User: What surface does this antibody Fv cover on its target, a MafI family immunity protein from an unclassified Pseudoalteromonas?

Target: MMNNEKYKRGLLLYCQNKLTSFYTQDDDYTDEDINNLIKSVIAGGDFNFTLDNVLKCFDNDYSKIDYYTLSETLADLIYKETKQ

Starting Fv: VH: QVQLVQSGAEVKKPGASVKVSCKASGYTFTIYFMHWVRQAPGQGLEWMGTIDAGDGTTNYAQKFQGRVSMTRDTSTSTVYMELSSLRYEDTAVYYCARKGYTYDPDDDEDNISGLDYWGQGTLVTVSS VL: QSVLTQPASVSGSPGQSITISCTGTSSDVRDLEYASWYQQHPGKAPKLMIYEVSKRLSGVSSRFSGSKSGNTASLTISGLQAEDEADYYCFSQMFRRGNVFGGGTKLTVL

This is the structural model for those sequences.
Amino acid sequence: MMNNEKYKRGLLLYCQNKLTSFYTQDDDYTDEDINNLIKSVIAGGDFNFTLDNVLKCFDNDYSKIDYYTLSETLADLIYKETKQ
Amino acid sequence: QVQLVQSGAEVKKPGASVKVSCKASGYTFTIYFMHWVRQAPGQGLEWMGTIDAGDGTTNYAQKFQGRVSMTRDTSTSTVYMELSSLRYEDTAVYYCARKGYTYDPDDDEDNISGLDYWGQGTLVTVSS
Amino acid sequence: QSVLTQPASVSGSPGQSITISCTGTSSDVRDLEYASWYQQHPGKAPKLMIYEVSKRLSGVSSRFSGSKSGNTASLTISGLQAEDEADYYCFSQMFRRGNVFGGGTKLTVL
């Protein structure tokens, strides 16, 4: 239980660091920019979940995607794939 | 025992590039991010960007996008920051600083979300 | 010009308590959820004191404490000592601004 919460926290911090550029833009990211960012995280960690899996968590609605919601969603998907 | 040792001071002309190194020791290099922060004389701290030492992915502050490049060499546990098209206002001390993450549940270290260890700084002077 | 606003200077006498504020310009209250505080003595690299608002790094005196209310993080130093005279910076991820240091606060111990 304690190790799982530490692990989830670490995953969230990992995702937040990966997504720093998404948070730093003065302009809104385009849908394609968001797709490329998600793909970069998936490829970087060699994860099995897909872009479509991530987008489905938002009902395929890009307006629901921001730095915080995307960080949490990616961390949850990584946790489910890698949980011990 | 964590140590970040940076390369020595540099003097550069406007329009040139500078590459600063940061050699890490005393910890598992590939599970941490390395951040770069600069400080112009008499000024505050300015965040420049970060690199994941594990996979080499980078995120840069918008101000430096297109002028900064961060790389790492896992065989030497060294991070590099290169700043191009130097201007007089780029005169500053450049710091590397470690920021940790881990998703290894057996790791005893807490996930410290701050910049917990810093290099000694590298003065870069841009002068004609 | 930082999006994290700190007072330029604060002062106190030995033994007193002082508080340094760090206020974000964004309405997103999560901007300061991971706020951290750094102490910098002249000619030295910054030193992490507080992370995640209120967590003290191991080895940092319990005289240092951190808190957050709304869009303002605060560093409080109790029992002020001469060695506390330094510059202090807050740091956080700010919505649409990214990783940002506050402008810094010079603490003078009188």
């Amino acid at each position: 239980m304690m190790n799982n919460e530490k692990y989830k926290r670490g995953l969230l911090l990992y995702c937040q660091n990966k997504l720093t550029s998404f948070y730093t833009q003065d302009d809104d990211y385009t849908d394609e920019d968001i797709n490329n960012l998600i793909k970069s995280v998936i490829a970087g960690g060699d994860f099995n979940f897909t872009l479509d899996n991530v987008l489905k968590c938002f009902d395929n609605d890009y307006s629901k995607i921001d730095y915080y919601t995307l960080s949490e969603t990616l961390a949850d998907l990584i946790y489910k794939e890698t949980k011990q | 025992q964590v140590q970040l040792v940076q390369s020595g001071a540099e003097v550069k002309k406007p329009g040139a590039s500078v590459k600063v190194s940061c050699k890490a020791s005393g910890y598992t290099f590939t599970i941490y991010f390395m951040h770069w922060v600069r400080q112009a004389p008499g000024q505050g701290l300015e965040w420049m960007g970060t690199i994941d030492a594990g996979d080499g992915t980078t995120n840069y502050a918008q101000k430096f996008q297109g002028r900064v490049s961060m790389t790492r060499d896992t065989s030497t546990s060294t991070v590099y920051m290169e700043l191009s098209s130097l201007r007089y206002e780029d005169t500053a001390v450049y710091y590397c600083a470690r920021k940790g993450y881990t998703y290894d549940p057996d790791d005893d270290e807490d996930n410290i979300s701050g910049l917990d260890y810093w290099g000694q700084g590298t003065l870069v002077t841009v002068s004609s | 010009q930082s999006v994290l606003t700190q007072p330029a200077s604060v002062s106190g006498s030995p033994g007193q308590s002082i508080t340094i504020s760090c206020t974000g310009t964004s309405s997103d209250v999560r901007d300061l959820e991971y706020a951290s505080w750094y102490q910098q003595h002249p000619g030295k690299a910054p030193k992490l004191m507080i992370y995640e608002v209120s967590k003290r790094l191991s080895g940092v005196s319990s005289r240092f404490s951190g808190s957050k209310s709304g869009n303002t993080a605060s560093l409080t130093i109790s029992g002020l000592q001469a060695e506390d005279e330094a510059d202090y910076y807050c740091f956080s991820q700010m919505f649409r601004r990214g990783n940002v240091f506050g402008g810094g606060t010079k603490l003078t111990v009188l």

Advisor: It covers a helix running from about Lys6 to Lys18, the following loop, and a patch around Tyr67 and Tyr68. Every structure here is computed, and every outcome reflects a model's assessment of the interface, not a measurement. Numbering is sequential along each chain. Binder residues carry VH or VL, and unprefixed residues are the target's.

User: What do VH Asp108→Ser and VL Asp28→Lys do?

Advisor: This candidate comes out level in the prediction, so the starting design remains the baseline. VH Ser108 gains a backbone hydrogen bond to Lys6, while VL Lys28 gives up a glancing contact with Tyr68.

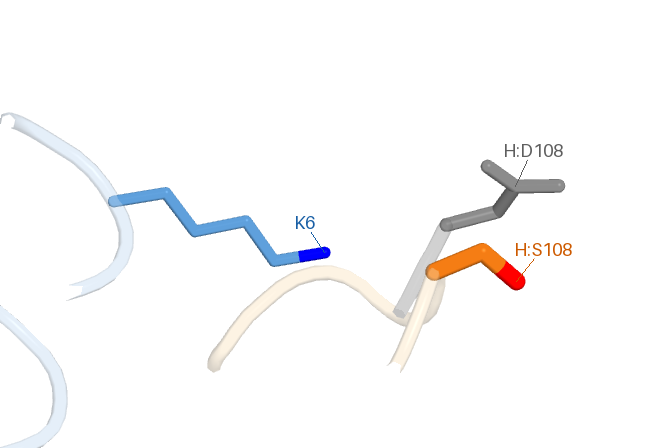
VH Asp108→Ser beside Lys6, with the old side chain gray, the new one orange and the target blue. Here and below, any dashes link polar atoms that lie close in one sampled model; the description keeps to bonds found in a majority of the models.

User: And VH Asp55→Glu with VL Gly98→Asn?

Advisor: They come out far behind. VH Asp55 forms a salt bridge with Lys18, and VL Gly98 brushes Tyr23 and Thr24. Extra bulk may fit poorly at either site, but the candidate cannot be placed reliably.

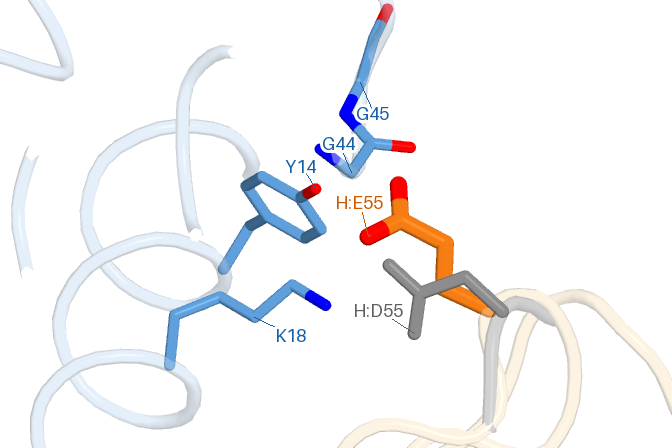
VH Asp55→Glu, laid onto the baseline pose, near Tyr14 and Lys18.

User: What about VH Thr50→Asp and VL Lys55→Asp?

Advisor: This pair comes out ahead in the prediction and enters the baseline. VH Asp50 hydrogen-bonds to Asn17, where threonine has no stable contact. VL Asp55 makes no lasting contact, but the mutation removes a positive charge near Arg9, plausibly easing repulsion. Either could be responsible.

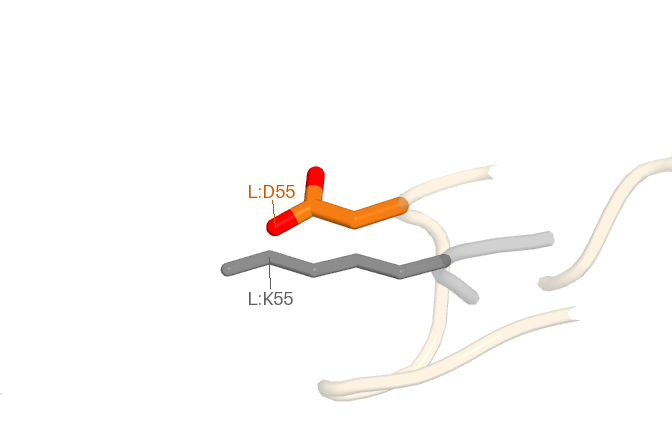
VL Lys55→Asp, with no target residue close enough to draw.

User: How do VH Pro105→Tyr and VL Arg30→Met fare?

Advisor: The prediction is level, and neither is kept. The tyrosine packs against Tyr7, which proline only grazes, and hydrogen-bonds to Lys83. The methionine loses arginine's packing with Tyr68, so gain and loss may cancel.

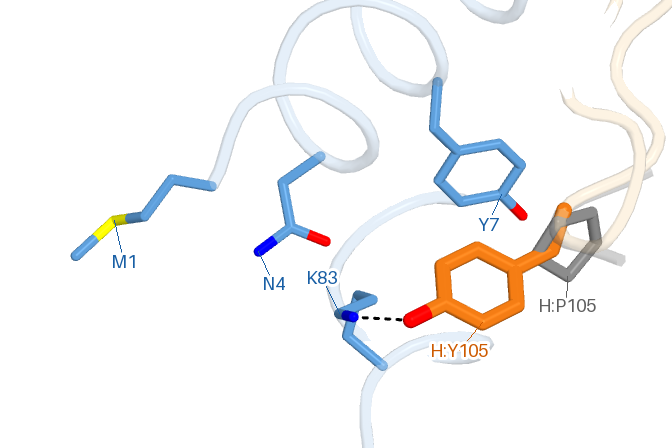
VH Pro105→Tyr near Tyr7 and Lys83.

User: VH Phe33→Tyr with VL Glu52→Gln?

Advisor: That candidate falls far behind and has no dependable pose. In the baseline, VH Phe33 lies against Tyr14, Asn17 and Lys18, and VL Glu52 pairs with Arg9. An added hydroxyl might crowd the first site, while a neutral amide cannot preserve the salt bridge.

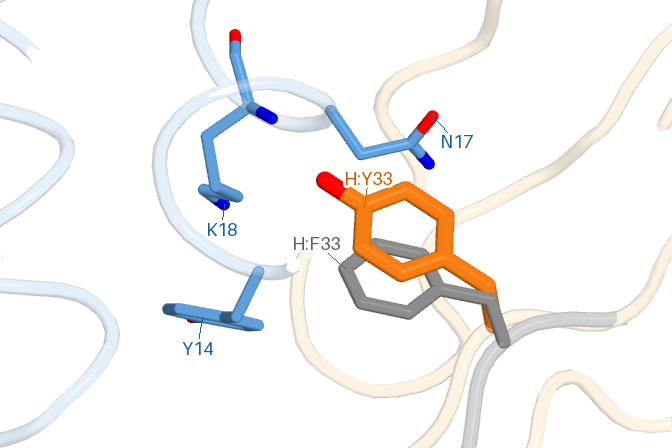
VH Phe33→Tyr beside Tyr14, Asn17 and Lys18.

User: What happens with VH Asp52→Ser and VH Thr57→Val?

Advisor: They come out far behind in the prediction. Both original residues hold Lys18, aspartate through a salt bridge and threonine through a hydrogen bond. The new geometry is uncertain, but depriving that lysine of polar partners is a likely cause.

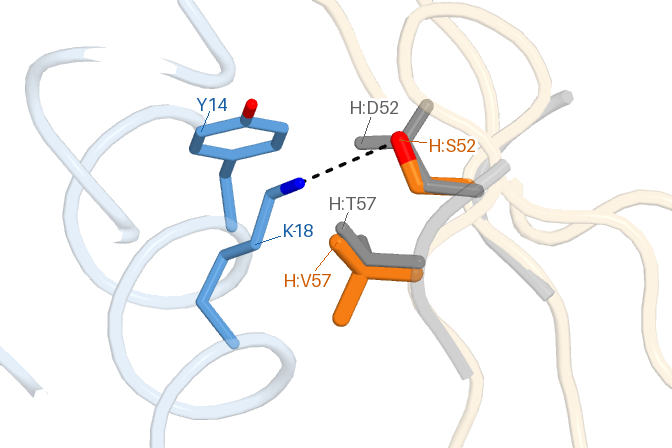
VH Asp52→Ser and VH Thr57→Val near Tyr14 and Lys18.

User: And VH Pro105→Val plus VH Asn111→Glu?

Advisor: This pair also lands far behind, without a trustworthy placement. VH Pro105 skims Met2 and Tyr7, while VH Asn111 hydrogen-bonds to the Lys6 backbone. Losing proline's rigidity or adding charge to an already acidic CDR-H3 could disturb the loop.

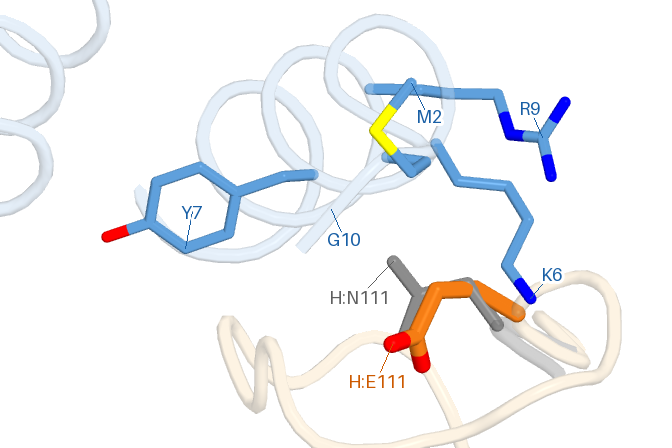
VH Asn111→Glu near Lys6, Arg9 and Gly10.

User: What of VL Tyr34→Leu and VL Phe95→Trp?

Advisor: They come out even with the baseline, which stays unchanged. Leucine preserves the packing against Leu13. Tryptophan keeps Tyr67 and Tyr68 and reaches Tyr23 and Asp66, yet the wider contact brings no predicted advantage for the pair.

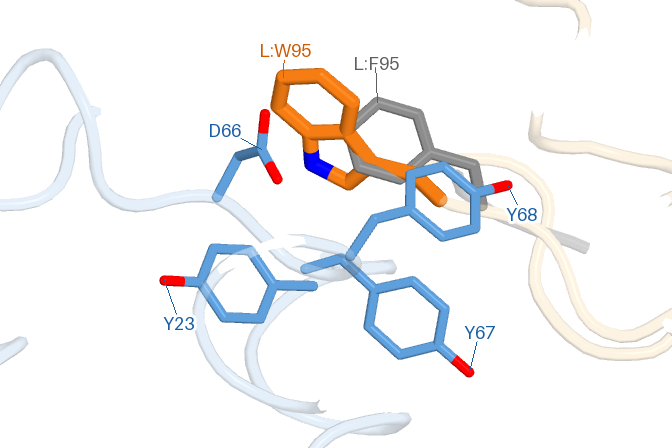
VL Phe95→Trp among Tyr23, Asp66, Tyr67 and Tyr68.

User: How about VL Phe95→Leu and VL Asn99→Leu?

Advisor: The candidate comes out ahead and becomes the baseline. VL Leu95 retains Tyr68 but releases Tyr67. VL Leu99 packs against Thr20, which asparagine hardly reaches, and VH Trp47 and VH Asn59 regain their packing there. A snugger fit around the threonine's methyl group may explain the gain.

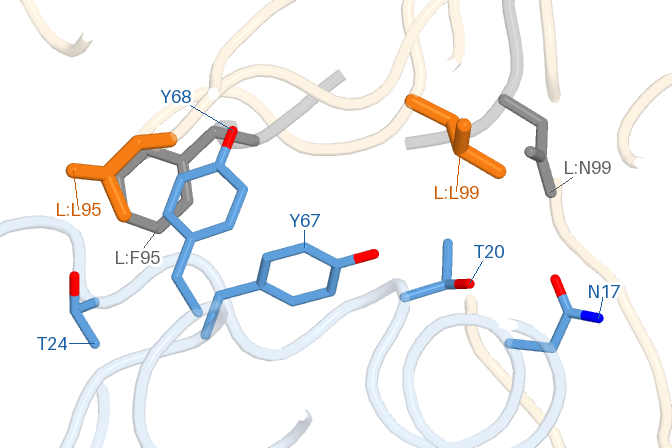
VL Phe95→Leu and VL Asn99→Leu near Thr20, Tyr67 and Tyr68.

User: VH Asn111→Met with VL Leu99→His?

Advisor: These come out behind in the prediction. Methionine packs against Met2, Tyr7 and Gly10, where asparagine only skims the helix, and histidine trades Thr20 packing for a hydrogen bond to Asn17. The pose shifts and backbone bonds to Lys6 disappear, perhaps outweighing the additions.

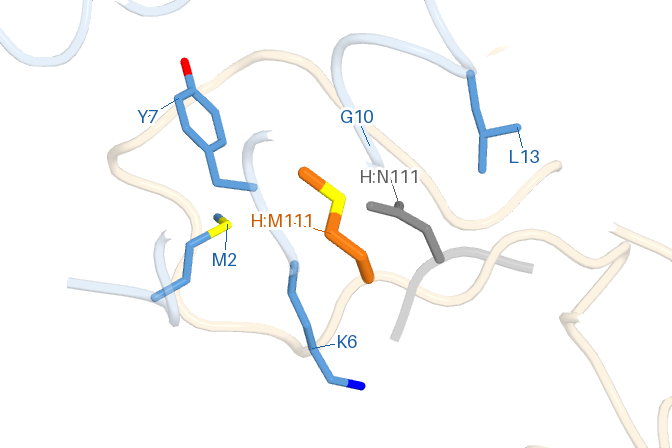
VH Asn111→Met near Met2, Tyr7 and Gly10.

User: What do VH Asp108→Glu and VH Ser113→Tyr give?

Advisor: They put the candidate far behind. Glutamate loses aspartate's backbone hydrogen bond to Lys6. Tyrosine keeps serine's Leu13 contact and adds Gly10 and the Lys6 backbone, but contacts elsewhere with Thr20 and Tyr68 drop away. Larger residues may strain the fit.

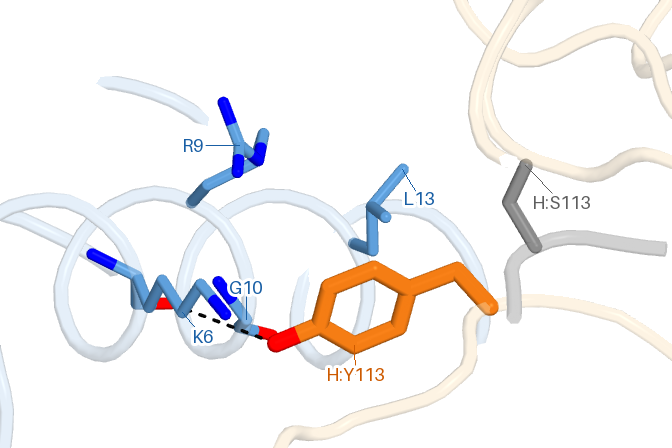
VH Ser113→Tyr beside Lys6, Gly10 and Leu13.

User: And VH Tyr101→Trp with VH Tyr103→Leu?

Advisor: In the prediction they come out ahead, and both join the baseline. Tryptophan keeps the packing against Leu13 and Tyr14 and adds a hydrogen bond to the Gly10 backbone. Leucine exchanges Tyr14 for Tyr7, Gly10 and Leu11. Glycine leaves room on a helix face, which this pair seems to fill better.

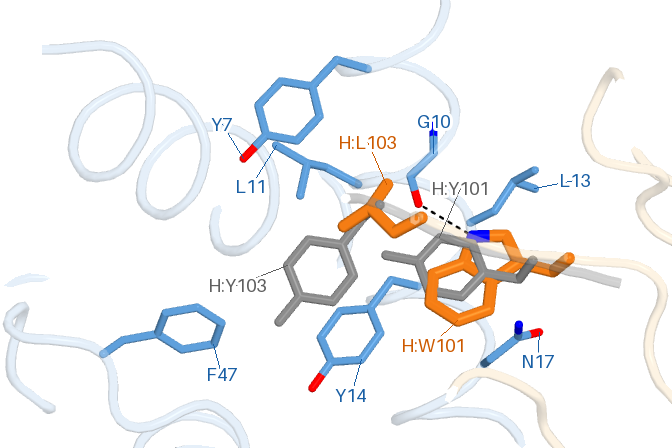
VH Tyr101→Trp and VH Tyr103→Leu along Tyr7, Gly10, Leu11, Leu13 and Tyr14.

User: What about VH Asp50→His and VL Asp31→Met?

Advisor: This candidate comes out far behind. Histidine contacts Asn17 and Thr20 but loses the hydrogen bond that aspartate now makes to Thr20. Methionine forfeits hydrogen bonding to Tyr68, and VH Asn59 loses bonds to Lys18 and Thr20. The new contacts apparently cannot replace that polar network.

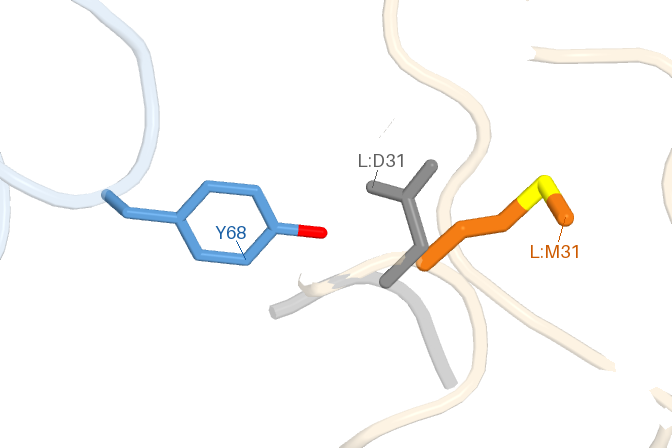
VL Asp31→Met beside Tyr68.

User: How do VH Leu103→Met and VL Gly98→Ser compare?

Advisor: The prediction leaves them far behind. VH Leu103 sits against Tyr7, Gly10 and Leu11, and VL Gly98 lightly touches Thr20 and Tyr23. With no credible new pose, contacts do not explain why such modest mutations cost so much.

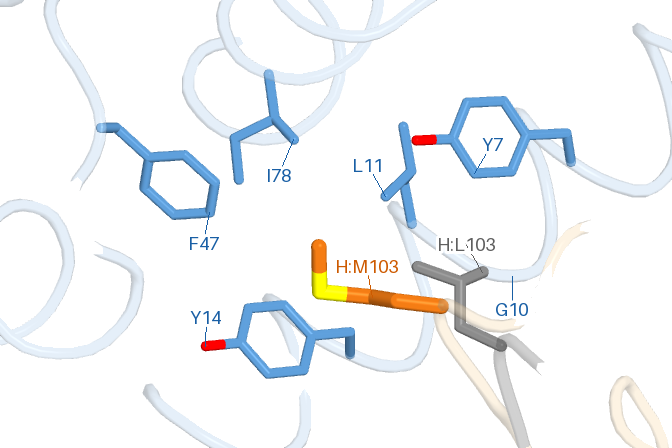
VH Leu103→Met near Tyr7, Gly10 and Leu11.

User: VH Asn111→Arg and VL Leu95→Tyr?

Advisor: Together they come out far behind. Arginine loses a backbone hydrogen bond to Arg9 and merely grazes the helix. Tyrosine swaps packing against Asp66 and Tyr68 for a backbone bond to Tyr23. Hydrogen bonds to Thr20 also vanish, suggesting wider disruption.

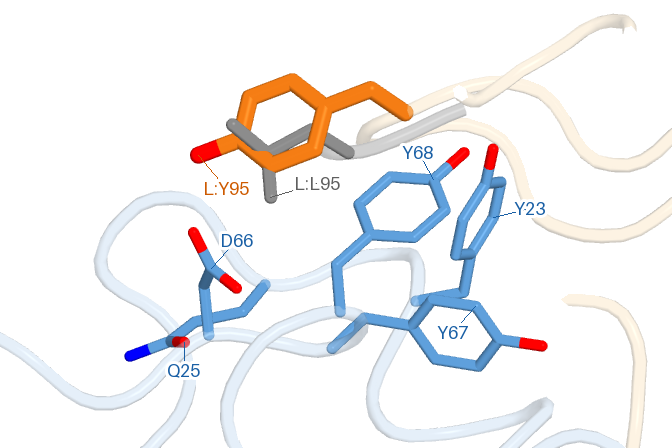
VL Leu95→Tyr near Tyr23, Asp66 and Tyr68.

User: What happens with VL Arg30→Val and VL Glu52→Ile?

Advisor: The pair falls far behind in the prediction, with no reliable pose. The original residues form salt bridges with Asp66 and Arg9, respectively. Nonpolar replacements can make neither, which probably contributes.

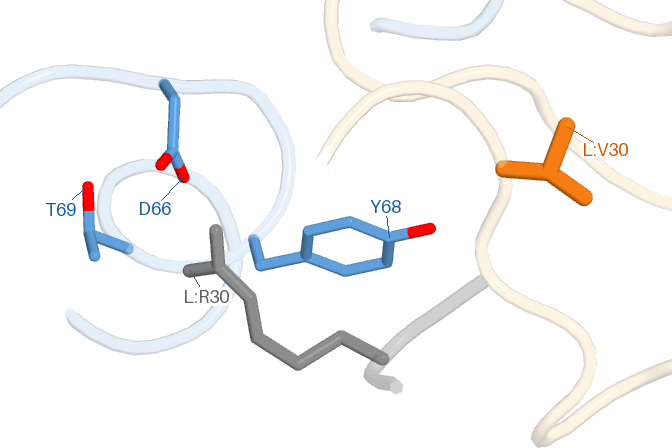
VL Arg30→Val, laid onto the baseline pose, near Asp66 and Tyr68.

User: And VH Asp55→Asn with VL Arg30→Ile?

Advisor: They come out far behind, and the placement is uncertain. Asparagine resembles aspartate in shape but lacks its charge for Lys18, while isoleucine cannot take over arginine's pairing with Asp66. Either loss could matter.

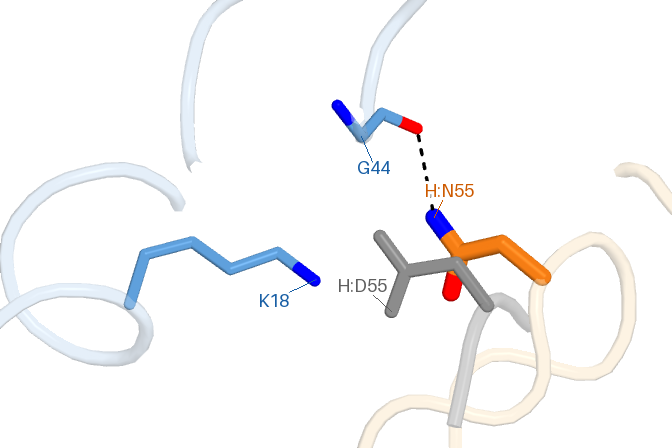
VH Asp55→Asn near Lys18 and Gly44.

User: Which design is best overall?

Advisor: The one carrying VH Thr50→Asp, VH Tyr101→Trp, VH Tyr103→Leu, VL Lys55→Asp, VL Phe95→Leu and VL Asn99→Leu. It comes out far ahead of the start, with a confidently predicted interface.

Its sequence: VH: QVQLVQSGAEVKKPGASVKVSCKASGYTFTIYFMHWVRQAPGQGLEWMGDIDAGDGTTNYAQKFQGRVSMTRDTSTSTVYMELSSLRYEDTAVYYCARKGWTLDPDDDEDNISGLDYWGQGTLVTVSS VL: QSVLTQPASVSGSPGQSITISCTGTSSDVRDLEYASWYQQHPGKAPKLMIYEVSDRLSGVSSRFSGSKSGNTASLTISGLQAEDEADYYCFSQMLRRGLVFGGGTKLTVL

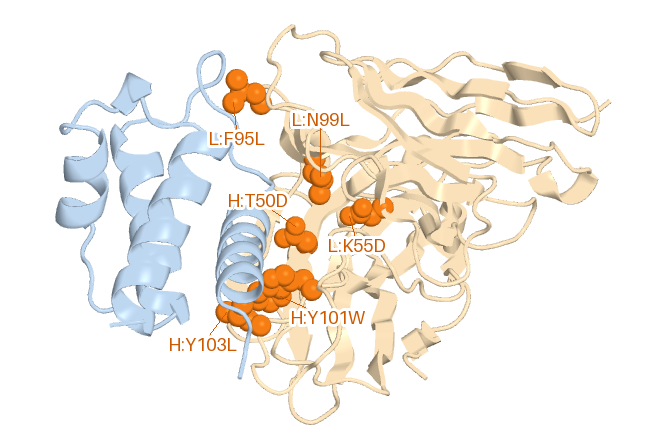
The final complex, with the target pale blue, the binder pale orange and mutated side chains as orange spheres.

User: What does this target want from a binder?

Advisor: The predictions favor nonpolar packing bordered by complementary charges. VH Trp101 and VH Leu103 cover the helix around Gly10, VH Phe33 rests against Asn17 and Lys18, VL Leu99 meets Thr20, and VL Leu95 meets Tyr68.

Around them, the favored arrangement gives Lys18 the acidic VH Asp52 and VH Asp55 plus the hydroxyl of VH Thr57. Arg9 gets VL Glu52 without a neighboring binder lysine, and Asp66 gets VL Arg30. Short polar side chains supply hydrogen bonds: VH Asp50 and VH Asn59 to Thr20, and VL Asp31 to Tyr68.

The predictions discourage neutralizing those acids or enlarging VL Gly98, VH Asn111 or VH Ser113. Because the mutations come in pairs, each single-position preference remains an inference.